A loop arginine of the target, a flavin reductase family protein from Actinomycetes, stood out at the binding site: acidic and greasy side chains from two helices of an 88-residue minibinder gathered around it. All structures and effects described here were obtained by computational prediction and assessment of the interface, not by measurement.

Target sequence: MIRGIDDPVLLRRGFTLYPRGVMAVAARVDGVLTGFAVSAFTSVSLDPPLGLICVDKASTTWPSLSRAETLGVSVLAEEHAWLGRQLASRRGDRFAGAEFKERPGGALWLRGSVARFDASIDAVHDGGDHLLVVLRVSDMEADPSVPPLLWHDTAFGAVAPLGNK

Starting binder: GLEALQQEYRDIYAEYQRADRGFDANLEAIAALRREMREKGLEDDPAARMKLFLKELVGVQQASELFFMRLDLAELEVEIAAAKRAQQ

Here is the predicted structure of the unmutated complex.
Amino acid sequence: MIRGIDDPVLLRRGFTLYPRGVMAVAARVDGVLTGFAVSAFTSVSLDPPLGLICVDKASTTWPSLSRAETLGVSVLAEEHAWLGRQLASRRGDRFAGAEFKERPGGALWLRGSVARFDASIDAVHDGGDHLLVVLRVSDMEADPSVPPLLWHDTAFGAVAPLGNK
Amino acid sequence: GLEALQQEYRDIYAEYQRADRGFDANLEAIAALRREMREKGLEDDPAARMKLFLKELVGVQQASELFFMRLDLAELEVEIAAAKRAQQ
């Protein structure tokens, strides 16, 4: 039997199947709304409060976004699927119809999100064709009653509680 | 117009091809690192495990990026077909 770890086709398929949340990383920089969506977010530490994102080195957005005093990181809700698609696109106006609250330092928090964070760049590491960006969280809000947006197997999805009783 | 849509398609497709090669290269590097860790008895080495984890995290992001570029290209294919019909 061929093992999946030695088969690039199976490994590639496996990464597609990994369920994950969707985050908007956004700020106003030099008067301009700037941002994108990421799906490879992970928490690193609670004390100090750190998260990690991966950014394509070829990103035309990151050079400006990285100059923000404070970055806004918002966990997208189920109702934000349209925005997840829009922020991930290379086409059109990423901010059209989006409702963000501006924070001190320029961070943009998505209204109605599951959770939202003010963050600054703590460290940047080489990840090959991506940057590994460690973010330090300085403030946050959360609304745990808001259903989160999921990304799984090439589709946006929603959380359905497993049956109880 | 049609020509502008076709140029947009070519630009995104070139970026897709670059990103696709980058993902394949990372998958090959992951496989090679796992093999090296097994051969050298490094499966429990903290530095090797961290290196592997970071490559895998990049892989998760790469998969998403490639998918959304394919959606952009699919939208353009529809628009290009419509623009060609409008010229007839």

That arginine was Arg91. Elsewhere, the binder's first helix lay against the target's Leu11, Arg12 and Phe15, while its second ran past Ala40, His130 and Trp151. Each candidate was made from, and compared with, the best design so far, called the parent sequence.

## Candidate 1

Val58Pro/Leu76Met was predicted to destabilize the complex. In the second helix, Pro58 kept valine's contact with the target's His130 and added Leu132, while Met76 still lay against Arg91. Proline cannot donate a helical backbone hydrogen bond, and distortion may explain why the neighboring Leu57 left the target's Ala40 and Cys54.

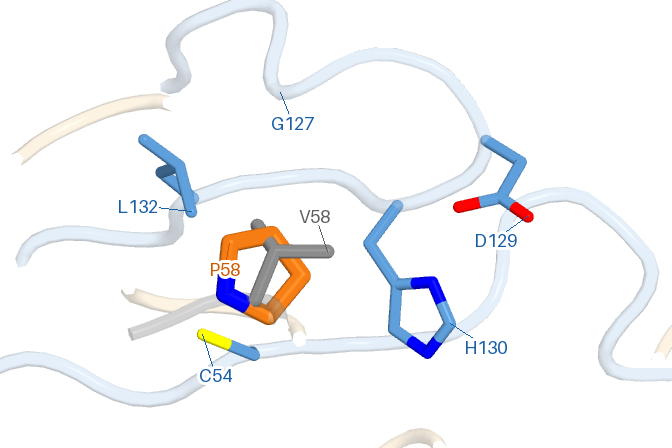
Val58Pro near the target's His130 and Leu132, with the old side chain gray, the new one orange and target residues blue. Dashes in these pictures mark polar contacts in a single prediction; the text counts only contacts that most of the models share.

## Candidate 2

Glu15Gly/Glu65Phe/Leu71Ile was predicted to destabilize the complex severely. No reliable binding arrangement emerged. Previously, Glu15 had formed a salt bridge with the target's Arg90, Glu65 had hydrogen-bonded to His130, and Leu71 had touched Arg85. Losing those polar interactions, along with glycine's weak helix propensity, may have contributed.

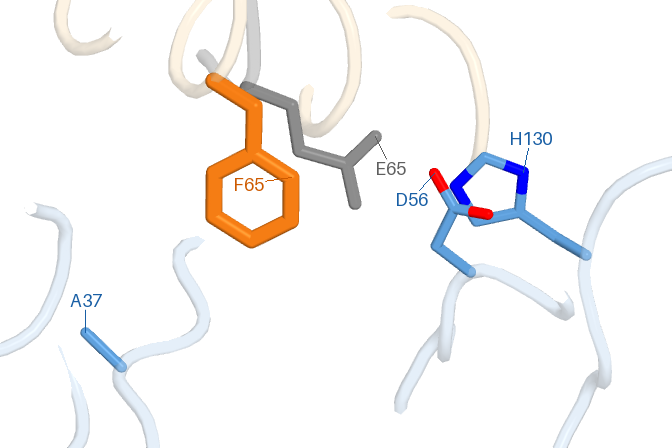
Glu65Phe beside the target's Ala37, Asp56 and His130.

## Candidate 3

With Val58Ile/Gln62Tyr/Phe67Trp, the complex was predicted to be less stable. Ile58 extended from the target's His130 to Gly127 and Leu132, Tyr62 preserved the hydrogen bond to Asp129, and Trp67 remained against Trp151 and Thr154. These larger side chains kept their partners, so the contacts did not explain the decline.

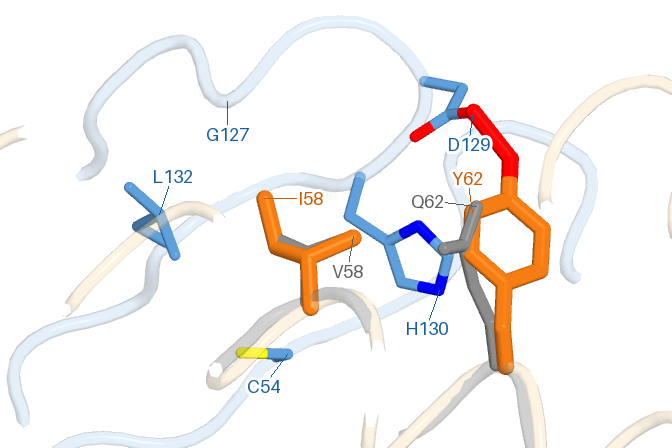
Val58Ile/Gln62Tyr near the target's Gly127, Asp129, His130 and Leu132.

## Candidate 4

Glu15Ile/Glu75Pro/Glu79Met was predicted to destabilize the complex. Ile15 exchanged a salt bridge with the target's Arg90 for packing. Pro75 lost the bridges to Arg85 and Arg91, and Met79 only grazed its former charge partner, Arg91. Removing acids from this basic patch probably hurt, as might a proline within the second helix.

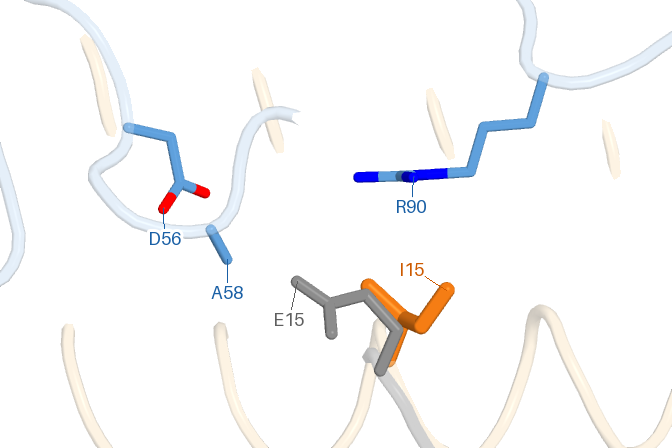
Glu15Ile among the target's Asp56, Ala58 and Arg90.

## Candidate 5

The prediction for Arg18Tyr/Leu57Met/Asp72Tyr was a destabilized complex. Tyr18 lost the salt bridge to the target's Asp56, and Met57 shifted from Ala40 and Cys54 toward Leu132. Tyr72 hydrogen-bonded to Arg91 but gave up aspartate's bridge to Arg85 and its bonds to Ser89 and the Arg90 backbone. Added bulk apparently could not replace these polar contacts.

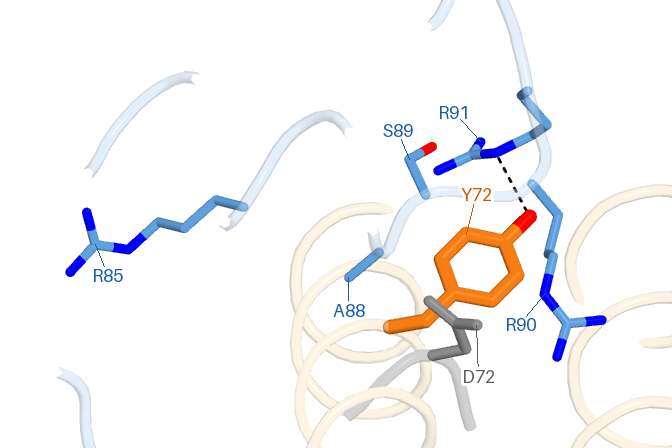
Asp72Tyr beside the target's Arg85, Ser89, Arg90 and Arg91.

## Candidate 6

Glu15Ile/Asp20Ala/Leu57Arg was predicted to leave stability essentially unchanged. Salt bridges to the target's Arg90 and Arg12 disappeared. Arg57 traded leucine's packing on Leu52 and Cys54 for hydrogen bonds to Thr42 and the Ala40 backbone, possibly offsetting the losses. The parent sequence was retained.

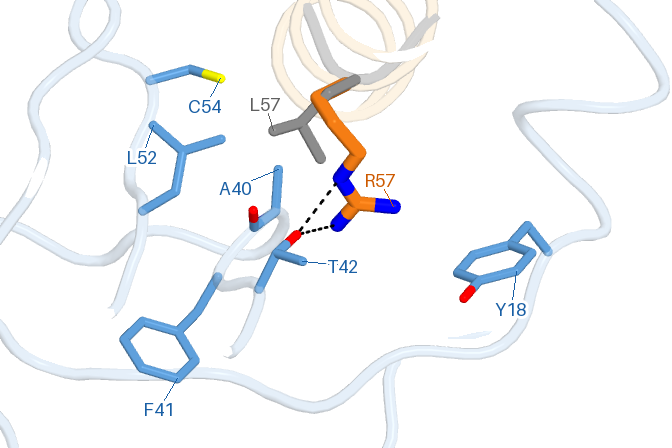
Leu57Arg near the target's Ala40, Thr42, Leu52 and Cys54.

## Candidate 7

Arg18Asp/Leu71Met/Leu76Arg was predicted to destabilize the complex greatly. Its placement was too uncertain to assign new contacts. Arg18 had paired with the target's Asp56, while the leucines had rested on Arg85 and Arg91. Repulsion was a plausible cause, since Asp18 would face an acid and Arg76 an arginine.

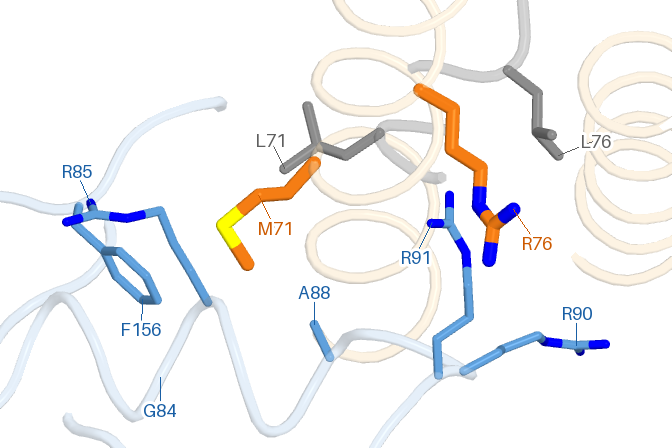
Leu71Met/Leu76Arg near the target's Arg85, Arg90 and Arg91.

## Candidate 8

Destabilization was predicted for Leu54Val/Phe68Leu/Leu71Asp. Val54 still touched the target's Leu132. Leu68 retained Ala88, Trp151 and Phe156 but no longer reached Arg85, suggesting that it filled this largely nonpolar pocket less well. Asp71 gained a salt bridge to Arg85 while the binder's Asp72 lost its own, so the charge pair merely moved.

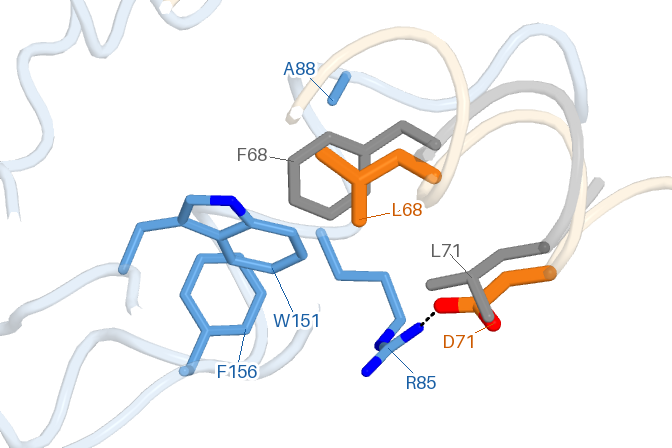
Phe68Leu/Leu71Asp among the target's Arg85, Ala88, Trp151 and Phe156.

## Candidate 9

Glu8Tyr/Ala31Met/Phe68Gln was predicted to make the complex less stable. Tyr8 replaced a salt bridge to the target's Arg91 with a hydrogen bond to the Arg90 backbone, and Met31 reached Ile5 and Asp6. Gln68 hydrogen-bonded to Arg85 but abandoned Trp151 and Phe156. The lost aromatic packing and charge pair probably outweighed the gains.

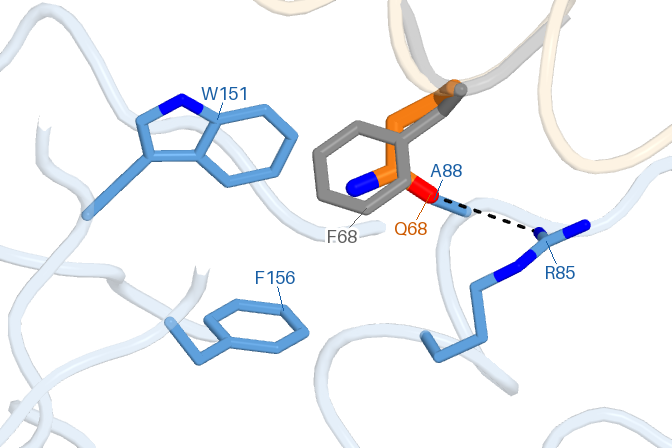
Phe68Gln near the target's Arg85, Ala88, Trp151 and Phe156.

## Candidate 10

Gln62Asp/Leu66Tyr/Leu76Glu was predicted to destabilize the complex sharply. The model could not place this binder with confidence. Gln62 had hydrogen-bonded to the target's Asp129, which an aspartate would likely repel. Leu66 had only brushed Arg12, and Leu76 had leaned on Arg91; their separate contributions were unresolved.

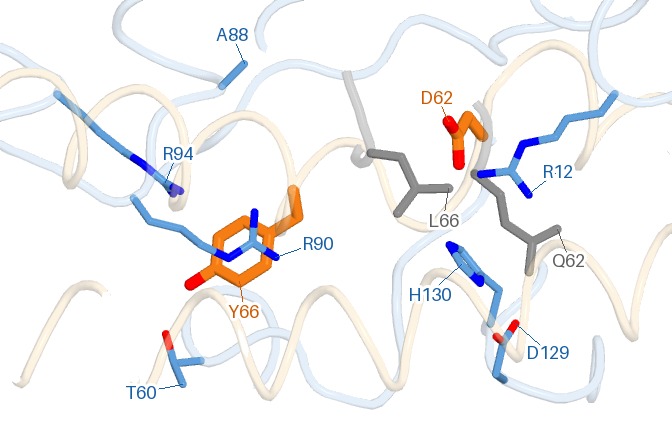
Gln62Asp/Leu66Tyr, overlaid on the parent's pose, with the target's Arg12, Arg90, Asp129 and His130.

## Candidate 11

Gln61Glu/Phe67Glu was predicted to stabilize the complex greatly. Glu61 kept glutamine's hydrogen bonds to the target's Ser39 and Ala40 backbone and added packing on Val38. Glu67 stayed against Trp151 and Thr154, but also formed a salt bridge with Arg20 and a hydrogen bond to Trp151. A carboxylate seemed to satisfy polar groups that phenylalanine could not. This candidate became the parent sequence.

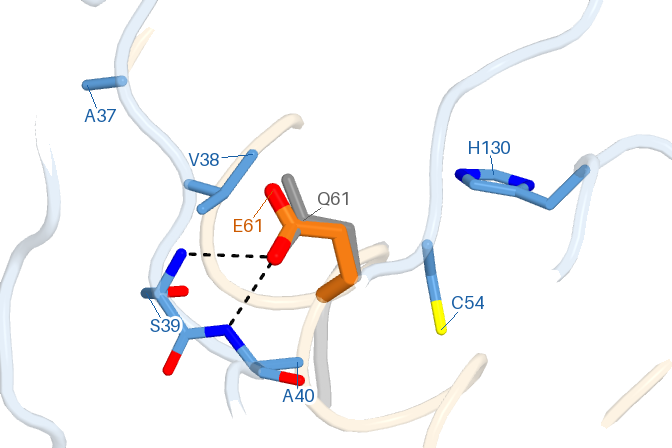
Gln61Glu beside the target's Val38, Ser39, Ala40 and Cys54.

## Candidate 12

For Gly22Asp/Glu56Asp/Phe68Ile, a large destabilization was predicted. Asp22 put a negative charge beside the target's Asp129, which glycine had scarcely touched. The shortened acid at binder position 56 still contacted the target's Phe15, but Ile68 lost Arg85 and Phe156. Repulsion and an underfilled pocket may both have counted.

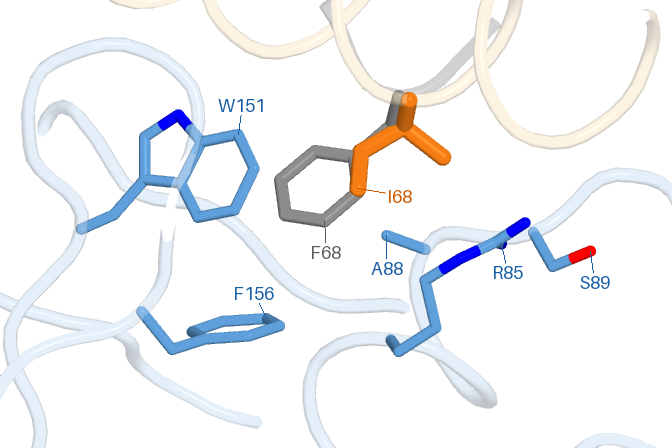
Phe68Ile among the target's Arg85, Ala88, Trp151 and Phe156.

## Candidate 13

Arg34Ile/Lys55Ala/Val60Ile was predicted to stabilize the complex. Position 34 remained marginal, near the target's Ile5 and Asp6, and position 55 had no persistent contact before or after. Ile60 met the same target residues as valine: Phe15, Tyr18, Arg20 and Ala40. Its extra carbon may have filled that space better, although no candidate isolated it. All three edits entered the parent sequence.

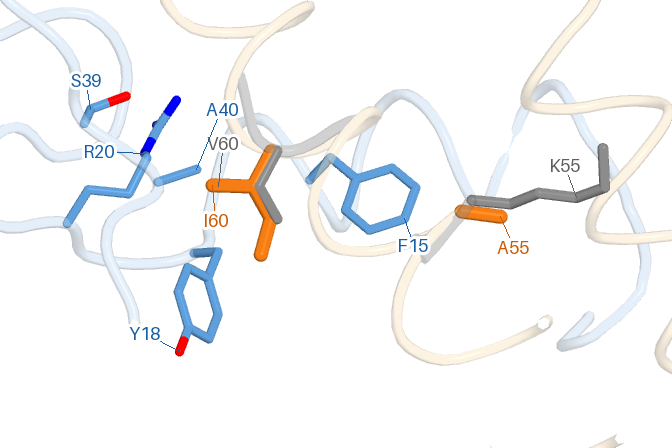
Val60Ile/Lys55Ala with the target's Phe15, Tyr18, Arg20 and Ala40.

## Candidate 14

Ala31Arg/Arg35Tyr had no appreciable predicted effect on stability. Arg31 exchanged packing on the target's Asp6 and Pro8 for backbone hydrogen bonds to Ile5 and Asp6 and contact with Leu11. Tyr35, like arginine, hydrogen-bonded to Asp6. Nearby first-helix contacts with the target's Pro8 and Leu11 were lost, perhaps canceling any benefit. The edits were not kept.

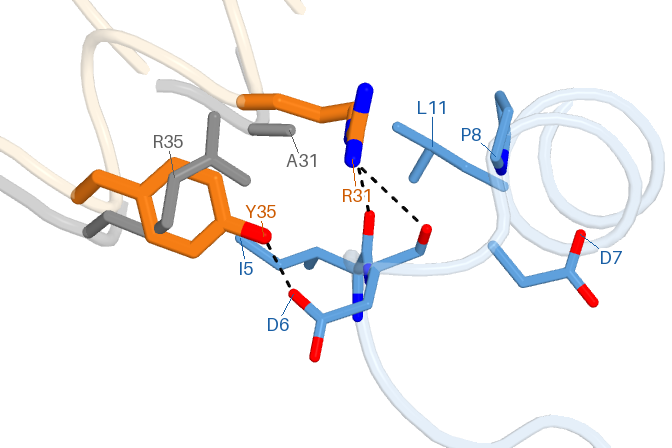
Ala31Arg/Arg35Tyr near the target's Ile5, Asp6, Pro8 and Leu11.

## Candidate 15

Glu61Asp/Phe68Leu/Asp72Ser was predicted to destabilize the complex severely. No dependable bound structure resulted. The edits shortened the side chain that had bonded to the target's Ser39 and Ala40 backbone, removed the ring beside Trp151, and neutralized a partner of Arg85. Together they may have loosened the second helix's hold.

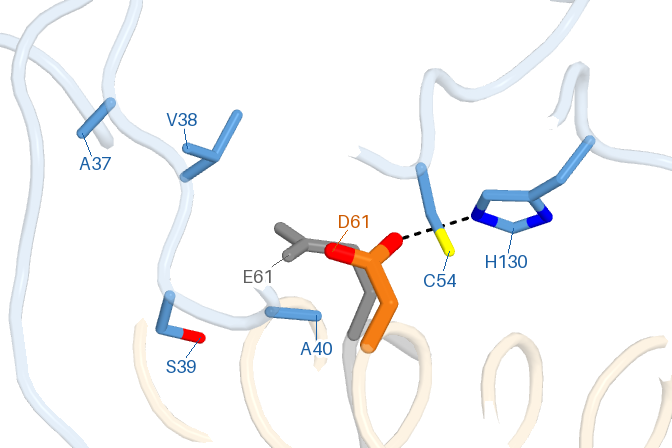
Glu61Asp near the target's Val38, Ser39, Ala40 and Cys54.

## Candidate 16

A less stable complex was predicted for Glu15Thr/Asp72Glu. Thr15 only skimmed the target's Arg90, losing the salt bridge. Glu72 preserved the hydrogen bonds to Ser89 and the Arg90 backbone but missed Arg85, and the binder's Glu75 lost its bridge to Arg91. Side-chain length, as well as charge, seemed to matter at position 72.

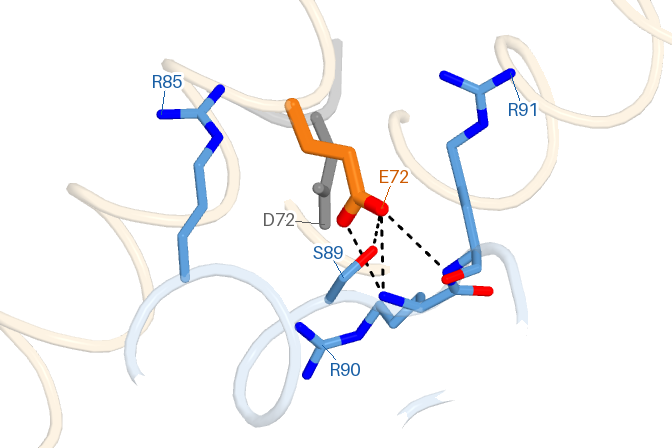
Asp72Glu beside the target's Arg85, Ser89, Arg90 and Arg91.

## Candidate 17

Leu33His/Glu61Gln/Val78Glu was predicted neither to stabilize nor to destabilize the complex appreciably, and was not adopted. Positions 33 and 78 stayed off the interface, while Gln61 reproduced glutamate's contacts with the target's Val38, Ser39, Ala40 and Cys54. Charge at position 61 therefore seemed dispensable, pointing to Phe67Glu as the likelier source of the gain in candidate 11.

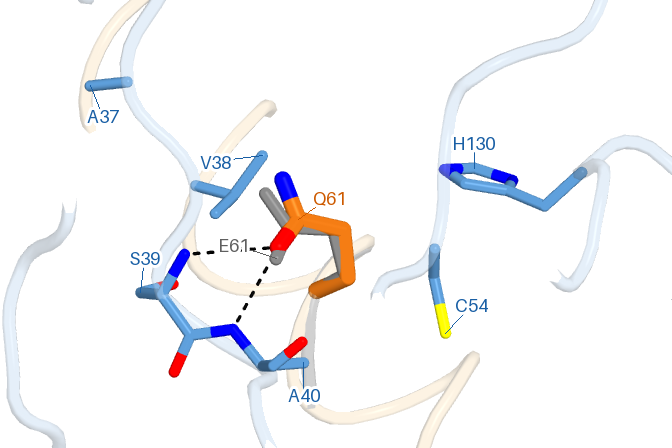
Glu61Gln beside the target's Val38, Ser39, Ala40 and Cys54.

## Candidate 18

Leu54Glu/Leu76Gln was predicted to destabilize the complex. Glu54 still touched the target's Leu132, and Gln76 still touched Arg91. With the partners unchanged, a possible explanation was that polar groups suited leucine and the hydrocarbon stem of arginine less well.

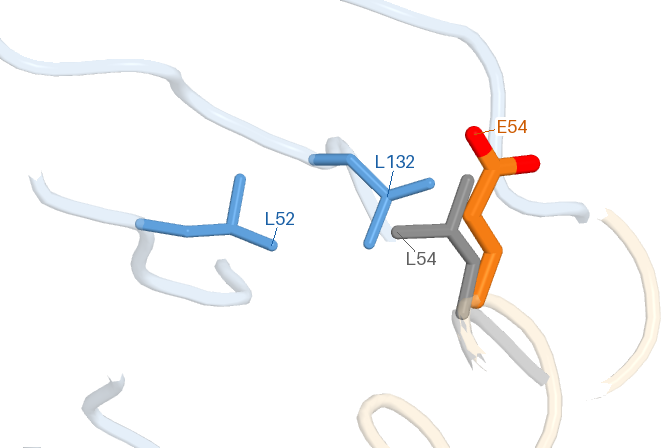
Leu54Glu near the target's Leu52 and Leu132.

## What the predictions favored

The best design was candidate 13, carrying Arg34Ile/Lys55Ala/Val60Ile/Gln61Glu/Phe67Glu. It had a confidently modeled interface and was predicted to form a far more stable complex than the starting binder.

Final binder: GLEALQQEYRDIYAEYQRADRGFDANLEAIAALIREMREKGLEDDPAARMKLFLAELVGIEQASELEFMRLDLAELEVEIAAAKRAQQ

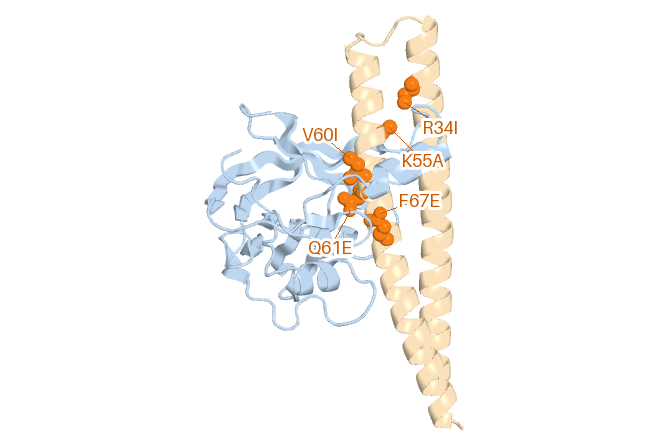
The final complex, with the target pale blue, the binder pale orange and side chains that differ from the start as orange spheres.

Because edits came in groups, preferences at single positions remained inferences. In the binder's second helix, the predictions favored isoleucine at 60 against the target's Phe15 and Tyr18, glutamate or glutamine at 61 for the Ser39 and Ala40 backbone, and glutamate at 67 for Arg20 and Trp151. They also favored phenylalanine at 68 beside Trp151 and Phe156, and leucines at 54 and 76.

The target's Arg85, Arg90 and Arg91 were best matched by binder acids, particularly aspartate at 72, supported by glutamates at 8, 75 and 79. In the first helix, Arg18 complemented the target's Asp56, while Phe23, Leu27 and Ile30, never varied, covered the target's Phe15. The predictions disfavored helical prolines, smaller or polar replacements for Phe68, and new like charges facing the target's Asp56, Arg91 or Asp129.